Mutating a minibinder against a bacterial immunity protein

Target sequence: MTPVPPVNRGRSPEELERDAWPDPPADATRLVTTVHALRRRPIGTLTVEDLRRLLGQQVGVPFVLPLALEILRRNPMAEGDLYEGDLLAAVLALPPEVWHASPHLAREARAVLAALPAPPPGRPPAVGAVGQRGLSSSRGPR

Starting binder sequence: MNEKRLRFMRLPEEIALKYYDEIKDVFSKEAIESFFKLAEKRIEKKGYPDLKGYEESEFSPLKNQ

Computed backbone of the complex, before any changes:
């Protein structure tokens, strides 16, 4: 087996990026000071909420996103502090260049979406209007 | 009842759908919309306490960098 080499989880996003940010200003907001602090923690210690915050600010994405997808593979509706699914929401809001640069990660994110629980039923759409018929995906179960 | 959490869900929803023309080869629109509908339903059903210390700016790039 030849897996992609794992990110060193004992290193921080700052170390992995090799980009030391200046200290935040003394009057920085809680968001700014939190993000600066999270960049200096070992990436393996980051919680779901920490990952959500970093992804929402597009910080450390090449190293944070694989960890987030690992969590989402096990629980697509993983919840930080905001709501069930708030981690995946942050992932889906990443800019397009992230997905185009990393087809492997894009494939993982598609698998997460495919594993979601079915949404509650609503009014059925007209036959032929359902995206299932309009998708260029493999057909049906199996 | 959990108005602020719904606002925090709507922001990434709007961003993801704004990008859709550029990512349609990666994600289906239906899959994105189904996820956010599921999240909305869970927020409405769960009943969260009032949310403090989280601002809409959390979905903006850091301006001071």
């Amino acid at each position: 087996m030849t897996p992609v080499p794992p990110v060193n989880r004992g290193r921080s996003p700052e170390e992995l990026e090799r980009d030391a940010w200046p200290d935040p200003p003394a009057d920085a907001t809680r968001l700014v000071t939190t993000v600066h602090a999270l960049r200096r923690r070992p990436i393996g210690t980051l919680t779901v909420e920490d990952l959500r915050r970093l992804l929402g600010q597009q910080v450390g994405v090449p190293f944070v996103l694989p960890l987030a997808l690992e969590i989402l593979r096990r629980n697509p509706m993983a919840e930080g502090d905001l709501y069930e699914g708030d981690l995946l929401a942050a992932v889906l809001a990443l800019p397009p260049e992230v997905w185009h640069a990393s087809p492997h990660l894009a494939r993982e994110a598609r698998a997460v979406l495919a594993a979601l629980p079915a949404p509650p039923p609503g009014r059925p759409p007209a036959v032929g209007a359902v995206g299932q018929r309009g998708l260029s995906s493999s057909r049906g179960p199996r | 009842m959990n108005e602020k959490r719904l606002r925090f869900m709507r922001l990434p929803e709007e961003i993801a759908l704004k990008y859709y023309d550029e990512i349609k080869d990666v994600f289906s629109k239906e899959a994105i919309e189904s996820f956010f509908k599921l999240a909305e339903k869970r927020i409405e059903k769960k009943g969260y306490p009032d949310l403090k210390g989280y601002e809409e700016s959390e979905f903006s790039p850091l301006k001071n960098q």

The target is a contact-dependent growth inhibition system immunity protein from Streptomycetaceae, or possibly one domain of it. The 65-residue binder lays two helices over a hydrophobic surface that includes target Met77, Leu88, Ala89, Leu92, Trp99 and Leu113. Its tail runs past the target's Glu79 to Glu84 loop toward Arg53 and Val32.

All structures and binding outcomes here come from computed models of the complex, not from measurement. Each round makes two mutations in the best binder so far, called the parent, so their individual effects can only be inferred.

Round 1. Q: Briefly, what do methionine 9 to leucine and serine 34 to tyrosine do to binding? A: Essentially nothing, by prediction. Leu9 rests against target Tyr83 as methionine does. Tyr34 gives up serine's contact with target Pro119, lying on Leu116 and hydrogen-bonding to the Pro117 backbone instead. The exchange brings no net gain, and the starting design remains the parent.

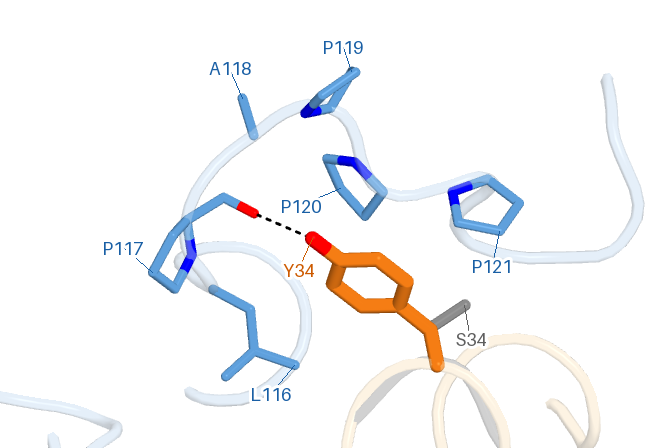
Serine 34 to tyrosine beside target Leu116, Pro117 and Pro119, with the old side chain gray, the new one orange and target residues blue. In every panel, a dashed line is a polar contact in that particular model; the description keeps to bonds found in a majority of the models.

Round 2. Q: Is the variant with phenylalanine 8 to tyrosine and lysine 46 to tryptophan a poorer binder than the parent? A: No, it is predicted to be equivalent. Tyr8 keeps phenylalanine's contact with target Leu82 and its backbone hydrogen bond to Tyr83. Trp46 replaces salt bridges to target Glu79 and Glu84 with a hydrogen bond to Glu84, suggesting that a positive charge here is dispensable. The parent stays.

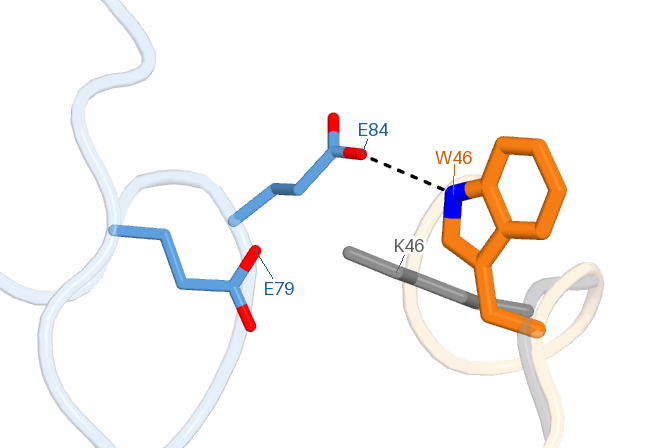
Lysine 46 to tryptophan, with target Glu79 and Glu84.

Round 3. Q: Is it correct to say that leucine 38 to isoleucine with alanine 39 to tyrosine outperforms the parent? A: No, it underperforms in the model. Ile38 keeps target Met77 and Pro117 and adds Leu116. Ala39 only grazes target Met77 and Glu84, whereas the much larger tyrosine presses on Tyr83. The binder shifts, and its Arg5 and Phe8 lose their packing on target Leu82, perhaps because the ring needs more room than is available.

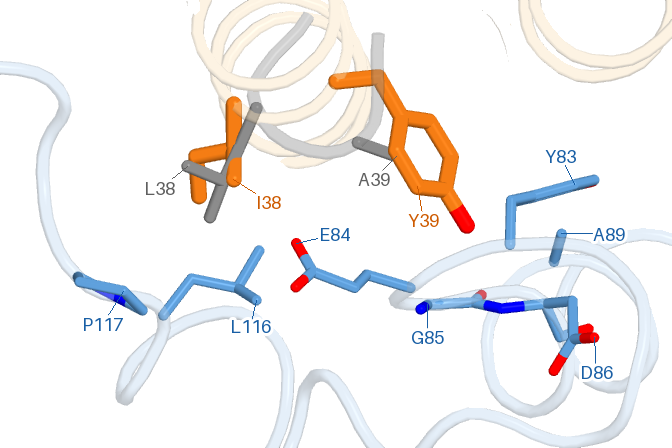
Leucine 38 to isoleucine and alanine 39 to tyrosine, with target Tyr83, Glu84, Leu116 and Pro117.

Round 4. Q: I'm tempted to drop methionine 9 to valine with glutamine 65 to threonine from the panel. Would I miss a better binder? A: No, predicted binding is about the same. Valine, like leucine earlier, maintains the contact with target Tyr83, so position 9 seems to accept hydrophobic side chains of several sizes. Neither residue at the binder's tip engages the target steadily. The parent is unchanged.

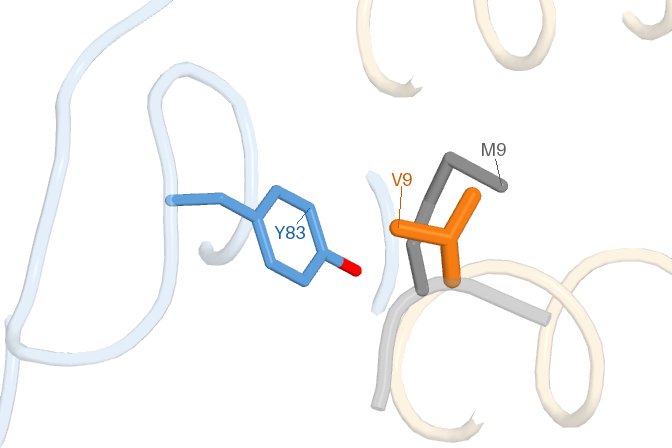
Methionine 9 to valine, with target Tyr83.

Round 5. Q: Can I order glutamate 22 to aspartate with glutamate 30 to serine without worrying about losing binding? A: Predicted binding holds steady. Asp22 still lies against target Pro96, and the hydrogen bond to His100 comes from the binder's backbone, which a shorter side chain leaves intact. Position 30 has no lasting target contact either way. Neither mutation is kept.

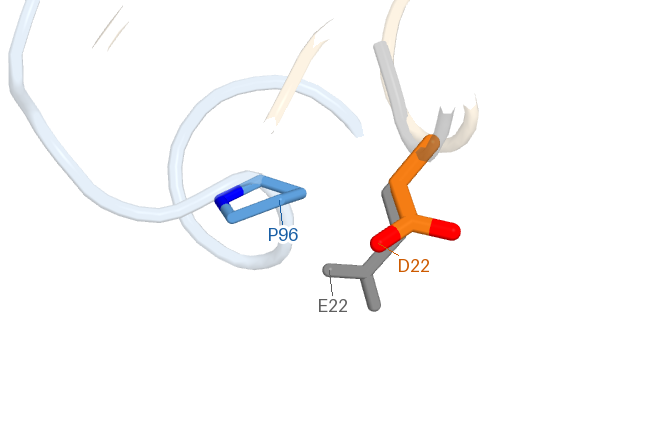
Glutamate 22 to aspartate, with target Pro96.

Round 6. Q: Briefly, how do methionine 9 to serine and phenylalanine 35 to arginine affect binding? A: They impair it severely in the prediction, which no longer places the binder reliably. In the parent, Phe35 sits among target Met77, Gly85, Leu88, Ala89, Leu92 and Leu116. A charge in that oily pocket is the likely problem, although the small, polar Ser9 may also forfeit the packing on target Tyr83.

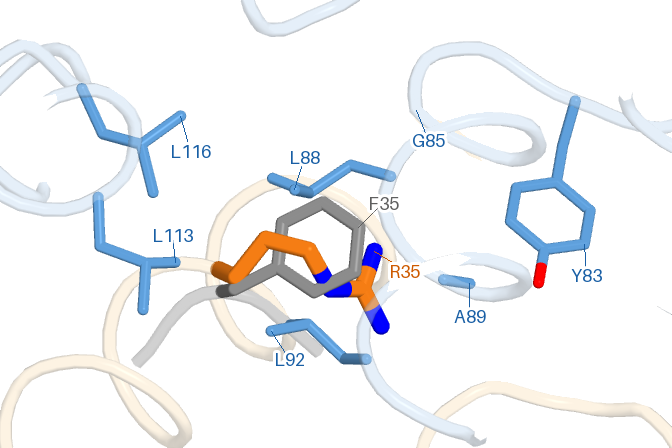
Phenylalanine 35 to arginine, with target Leu88, Ala89, Leu92 and Leu116.

Round 7. Q: Does tyrosine 19 to valine with tyrosine 54 to histidine make a poorer binder than the parent? A: Yes, a poorer one is predicted. Tyr19 covers target Leu94, Pro95 and Pro96, while the short valine touches only Leu92. His54 hydrogen-bonds to target Arg53 and Asp81 but loses tyrosine's bond to Glu49 and much of its packing. The binder also moves, plausibly because both smaller side chains cover less surface.

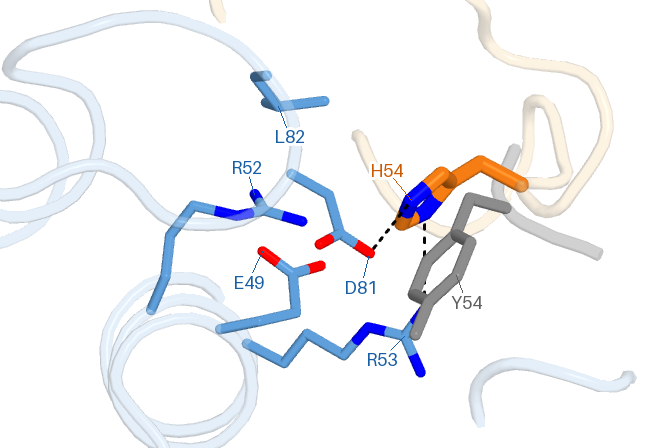
Tyrosine 54 to histidine, with target Glu49, Arg53, Asp81 and Leu82.

Round 8. Q: Would it be fair to say that tyrosine 19 to leucine with phenylalanine 27 to leucine outperforms the parent? A: No, its modelled binding is weaker. Leu19 retains only target Pro96. Leu27 keeps target Ala109 and Arg110 but loses Leu92, Trp99 and Leu113. Leucine is hydrophobic too, so the shortfall probably lies in the reach and flat shape of the rings it replaces.

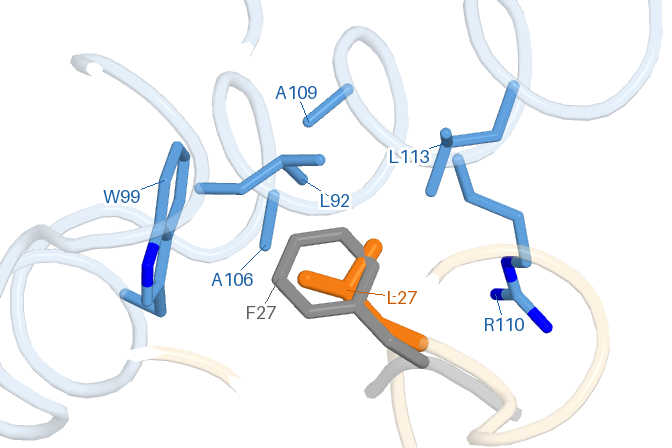
Phenylalanine 27 to leucine, with target Leu92, Trp99, Ala109, Arg110 and Leu113.

Round 9. Q: If I drop glutamate 13 to phenylalanine with proline 61 to serine, do I miss a better binder? A: Yes, keep it, as it is predicted to bind better. The contacts do not explain why. Position 13 makes no steady contact before or after, and Ser61 gives up proline's faint touch on target Gln57. This variant becomes the parent, carrying both mutations forward.

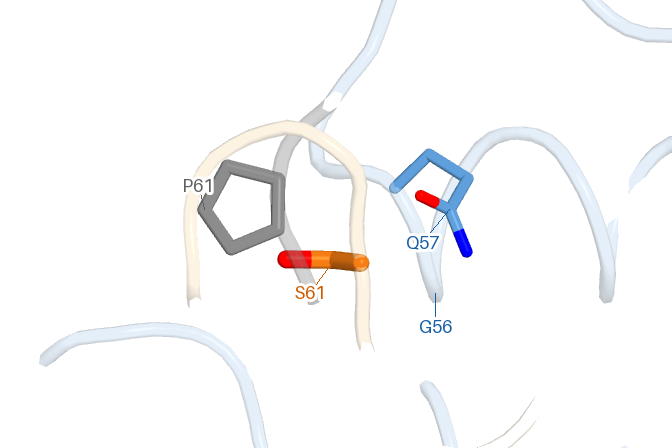
Proline 61 to serine, with target Gly56 and Gln57.

Round 10. Q: Can I order tyrosine 19 to phenylalanine with alanine 39 to arginine and expect to keep binding? A: No, predicted binding drops sharply. Phe19 preserves the packing on target Leu94, Pro95 and Pro96, which casts suspicion on Arg39. It packs against and hydrogen-bonds to target Tyr83, while binder Arg5, Phe8 and Tyr48 lose hydrogen bonds to the same loop. A long side chain here may disturb the loop's other partners.

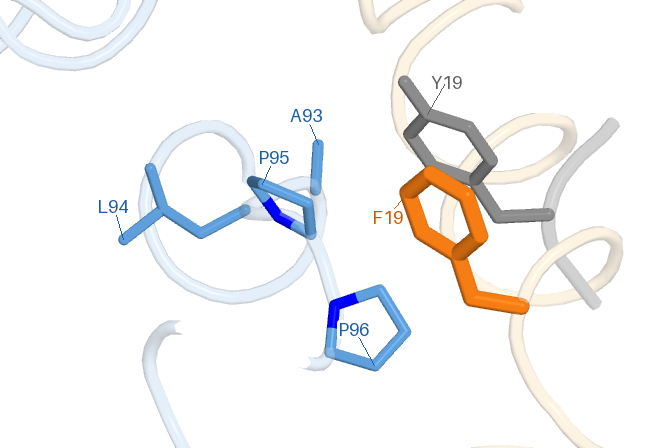
Tyrosine 19 to phenylalanine, with target Leu94, Pro95 and Pro96.

Round 11. Q: Briefly, what do phenylalanine 8 to tyrosine and lysine 41 to arginine do to binding? A: They improve it, by prediction. Tyr8 stays on target Leu82 and gains a hydrogen bond to Arg52, while binder Met9 takes over the backbone bond to Tyr83. Lys41 has no stable contact in this parent, but arginine lies on target Pro120 and hydrogen-bonds to the Pro121 backbone, a good use of its broad guanidinium group. Tyr8 brought no gain in round 2, which hints at Arg41, though the accompanying mutations differ. Both pass into the new parent.

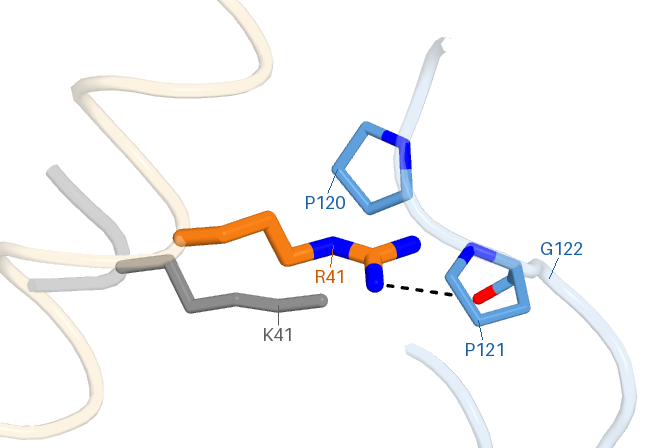
Lysine 41 to arginine, with target Pro120, Pro121 and Gly122.

Round 12. Q: Is the variant with lysine 37 to arginine and serine 57 to asparagine a poorer binder than the parent? A: No, the two are computed to be equivalent. Where lysine merely brushes target Pro120, Arg37 packs on Pro119 and Pro125. Asn57, however, loses serine's contact with target Thr29 and its hydrogen bond to the Leu31 backbone. Gain and loss may cancel, and the parent stays.

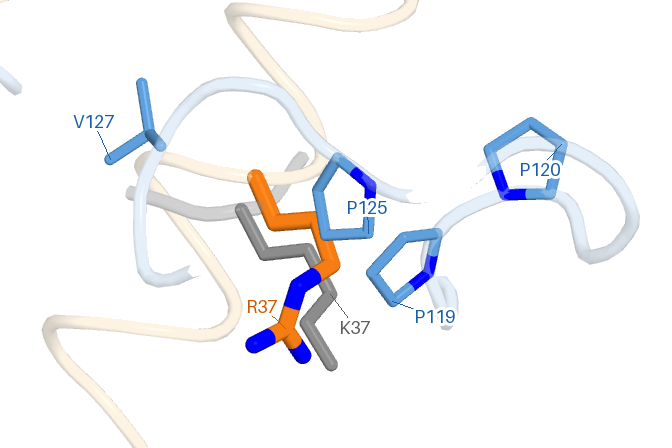
Lysine 37 to arginine, with target Pro119, Pro120 and Pro125.

Round 13. Q: Is it correct that glutamate 22 to leucine with phenylalanine 27 to arginine outperforms the parent? A: No, it falls far short in the prediction. Leu22 keeps target Pro96, but the backbone bond to His100 disappears. Arg27 touches target Leu92 and hydrogen-bonds to its backbone, abandoning Trp99, Ala109, Arg110 and Leu113, and the binder shifts. As in round 8, removing this ring seems to leave a largely hydrophobic pocket underfilled.

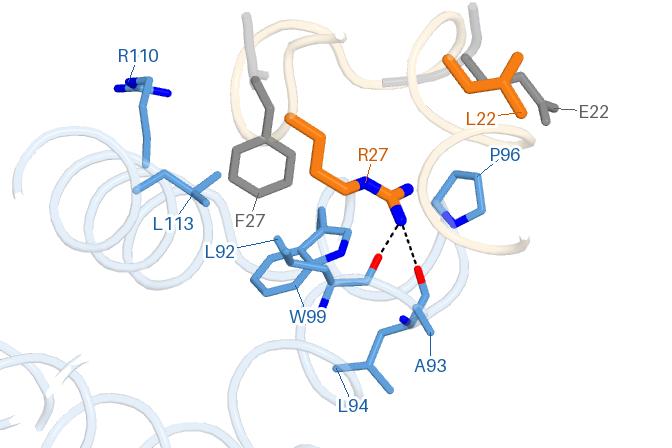
Phenylalanine 27 to arginine and glutamate 22 to leucine, with target Leu92, Pro96, Trp99, Arg110 and Leu113.

Round 14. Q: I'm tempted to drop alanine 39 to glycine with tyrosine 48 to leucine. Would I miss a better binder? A: No, drop it, since predicted binding declines steeply. Gly39 skims target Met77 and Glu84 as alanine does, but glycine tends to destabilize helices. Leu48 hardly reaches target Tyr83, on which Tyr48 packs, and binder Phe13 loses the contact it has with Tyr83 in this parent. Either a looser helix or the lost aromatic packing could be responsible.

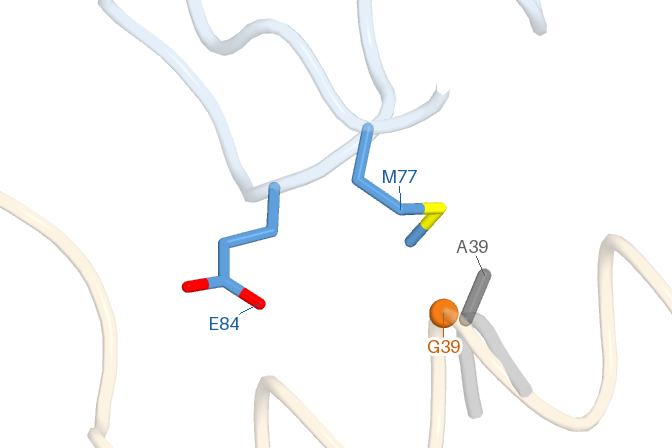
Alanine 39 to glycine, with target Met77 and Glu84.

Round 15. Q: Can I order leucine 51 to phenylalanine with glycine 53 to valine without worrying about binding? A: No, binding is expected to drop. Phe51 fails to hold leucine's contact with target Leu82. Val53 loses the hydrogen bond that glycine's backbone makes with target Arg30, possibly because a branched residue cannot take up the same loop shape.

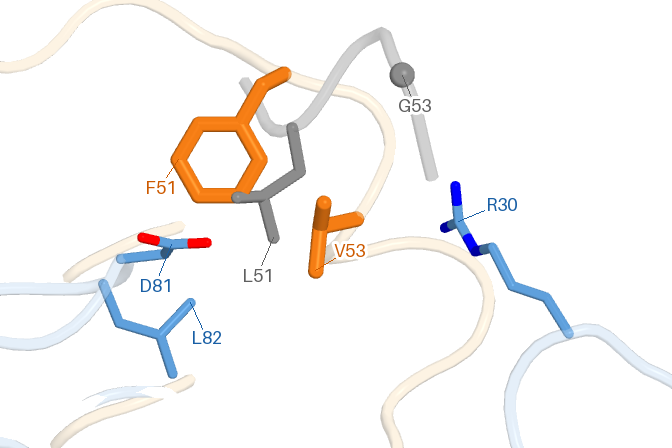
Leucine 51 to phenylalanine and glycine 53 to valine, with target Arg30, Asp81 and Leu82.

Round 16. Q: Briefly, how do alanine 39 to aspartate and serine 60 to glutamate affect binding? A: They impair it greatly in the model, leaving no dependable placement for the binder. Asp39 would put a negative charge in close quarters beside target Glu84, a plausible cause. Glu60 could also upset the tail, where Ser60 makes a backbone hydrogen bond to target Gln57.

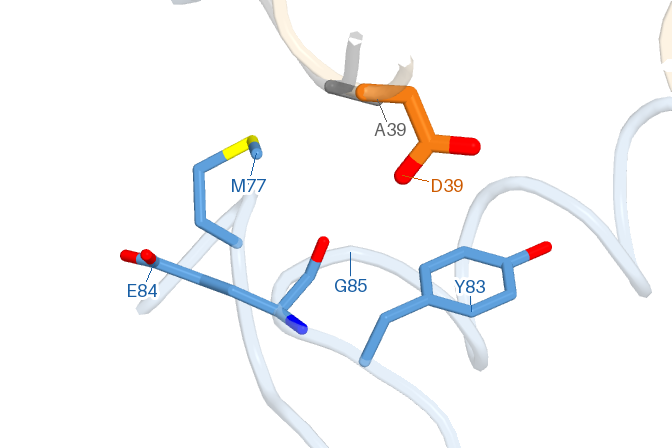
Alanine 39 to aspartate, with target Met77, Tyr83 and Glu84.

Round 17. Q: Does proline 12 to lysine with phenylalanine 35 to leucine make a poorer binder than the parent? A: Yes, a much poorer one is predicted. Lys12 keeps target Ala89 and adds Ala90. Leu35 stays in the pocket but loses target Gly85 and Leu92, and the binder settles differently. Hydrophobicity alone seems insufficient at position 35, though removing the proline may also alter the first helix.

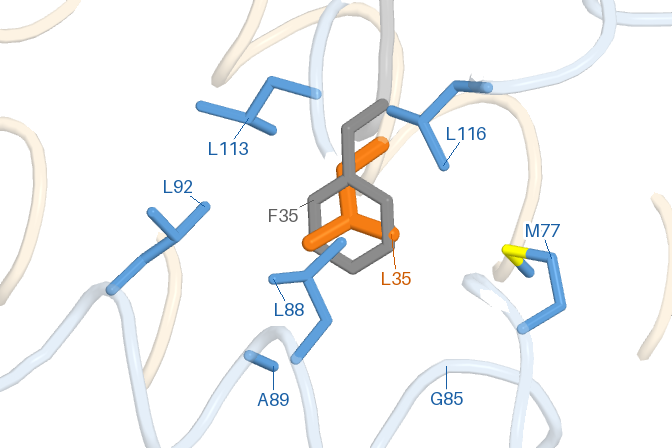
Phenylalanine 35 to leucine, with target Met77, Gly85, Leu88, Ala89, Leu92 and Leu116.

Round 18. Q: Is it correct to say that phenylalanine 13 to histidine with aspartate 25 to glutamate outperforms the parent? A: No, it underperforms by prediction. In this parent Phe13 packs on target Tyr83 and Ala89, whereas the more polar histidine finds no steady partner. The longer Glu25 loses aspartate's hydrogen bond to target His100 and only grazes Arg110. Both losses may contribute.

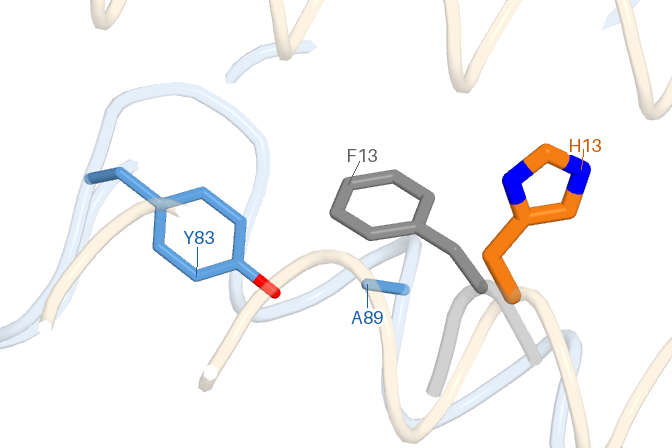
Phenylalanine 13 to histidine, with target Tyr83 and Ala89.

Round 19. Q: Would dropping phenylalanine 35 to tryptophan with arginine 41 to tyrosine mean missing a better binder? A: No, predicted binding falls a long way. Trp35 keeps target Leu88, Ala89, Leu92 and Leu116 but loses Met77 and Gly85, suggesting that the larger ring fits the pocket less well. Tyr41 rests on target Pro120 without arginine's hydrogen bond to the Pro121 backbone.

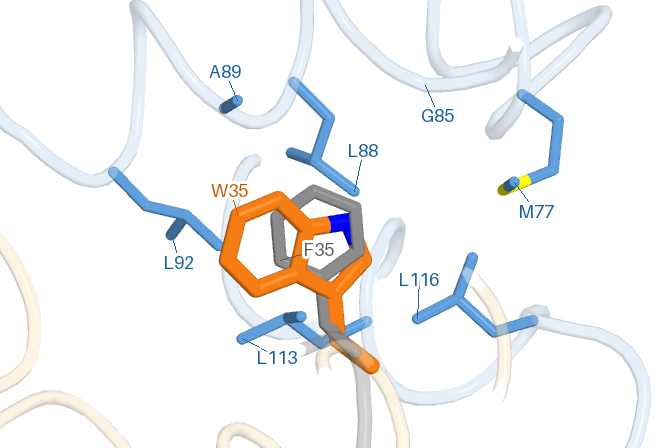
Phenylalanine 35 to tryptophan, with target Met77, Gly85, Leu88, Ala89, Leu92 and Leu116.

The best design is the parent from round 11, which combines phenylalanine 8 to tyrosine, glutamate 13 to phenylalanine, lysine 41 to arginine and proline 61 to serine. It is predicted to bind far better than the starting design, with a confidently modelled interface.

Final binder sequence: MNEKRLRYMRLPFEIALKYYDEIKDVFSKEAIESFFKLAERRIEKKGYPDLKGYEESEFSSLKNQ

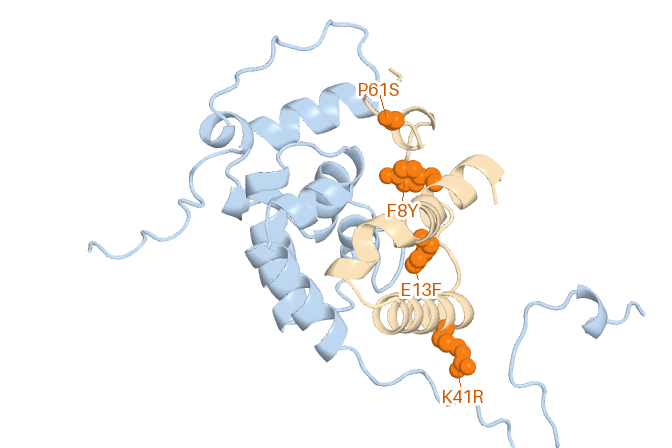
The whole final complex, with the target pale blue, the binder pale orange and side chains that differ from the start as orange spheres.

What does this target want from a binder? The predictions favor an aromatic core: Phe35 in the pocket formed by target Met77, Leu88, Ala89, Leu92 and Leu116, Phe27 against target Trp99 and Leu113, and Tyr19 across target Leu94 to Pro96. They also favor alanine at binder position 39, beside target Met77 and Glu84. Every variant that changes one of these positions fares worse, though always with another mutation present.

Around target Leu82 and Tyr83, the models favor a hydrophobic residue at binder position 9 together with Phe13, Tyr48 and Leu51. Toward the edges they favor well-placed hydrogen bonds: binder Tyr8 to target Arg52, Asp25 to target His100, Arg41 to the target Pro121 backbone, Gly53 to target Arg30, and Tyr54 to target Glu49 and Asp81. Ser61 accompanies a predicted gain without an evident role.

The predictions argue against charges or leucine at binder positions 27 and 35, a larger ring at 35, and bulk, charge or glycine at 39. An added contact is no assurance of better predicted binding, especially when the binder must give up others to make it.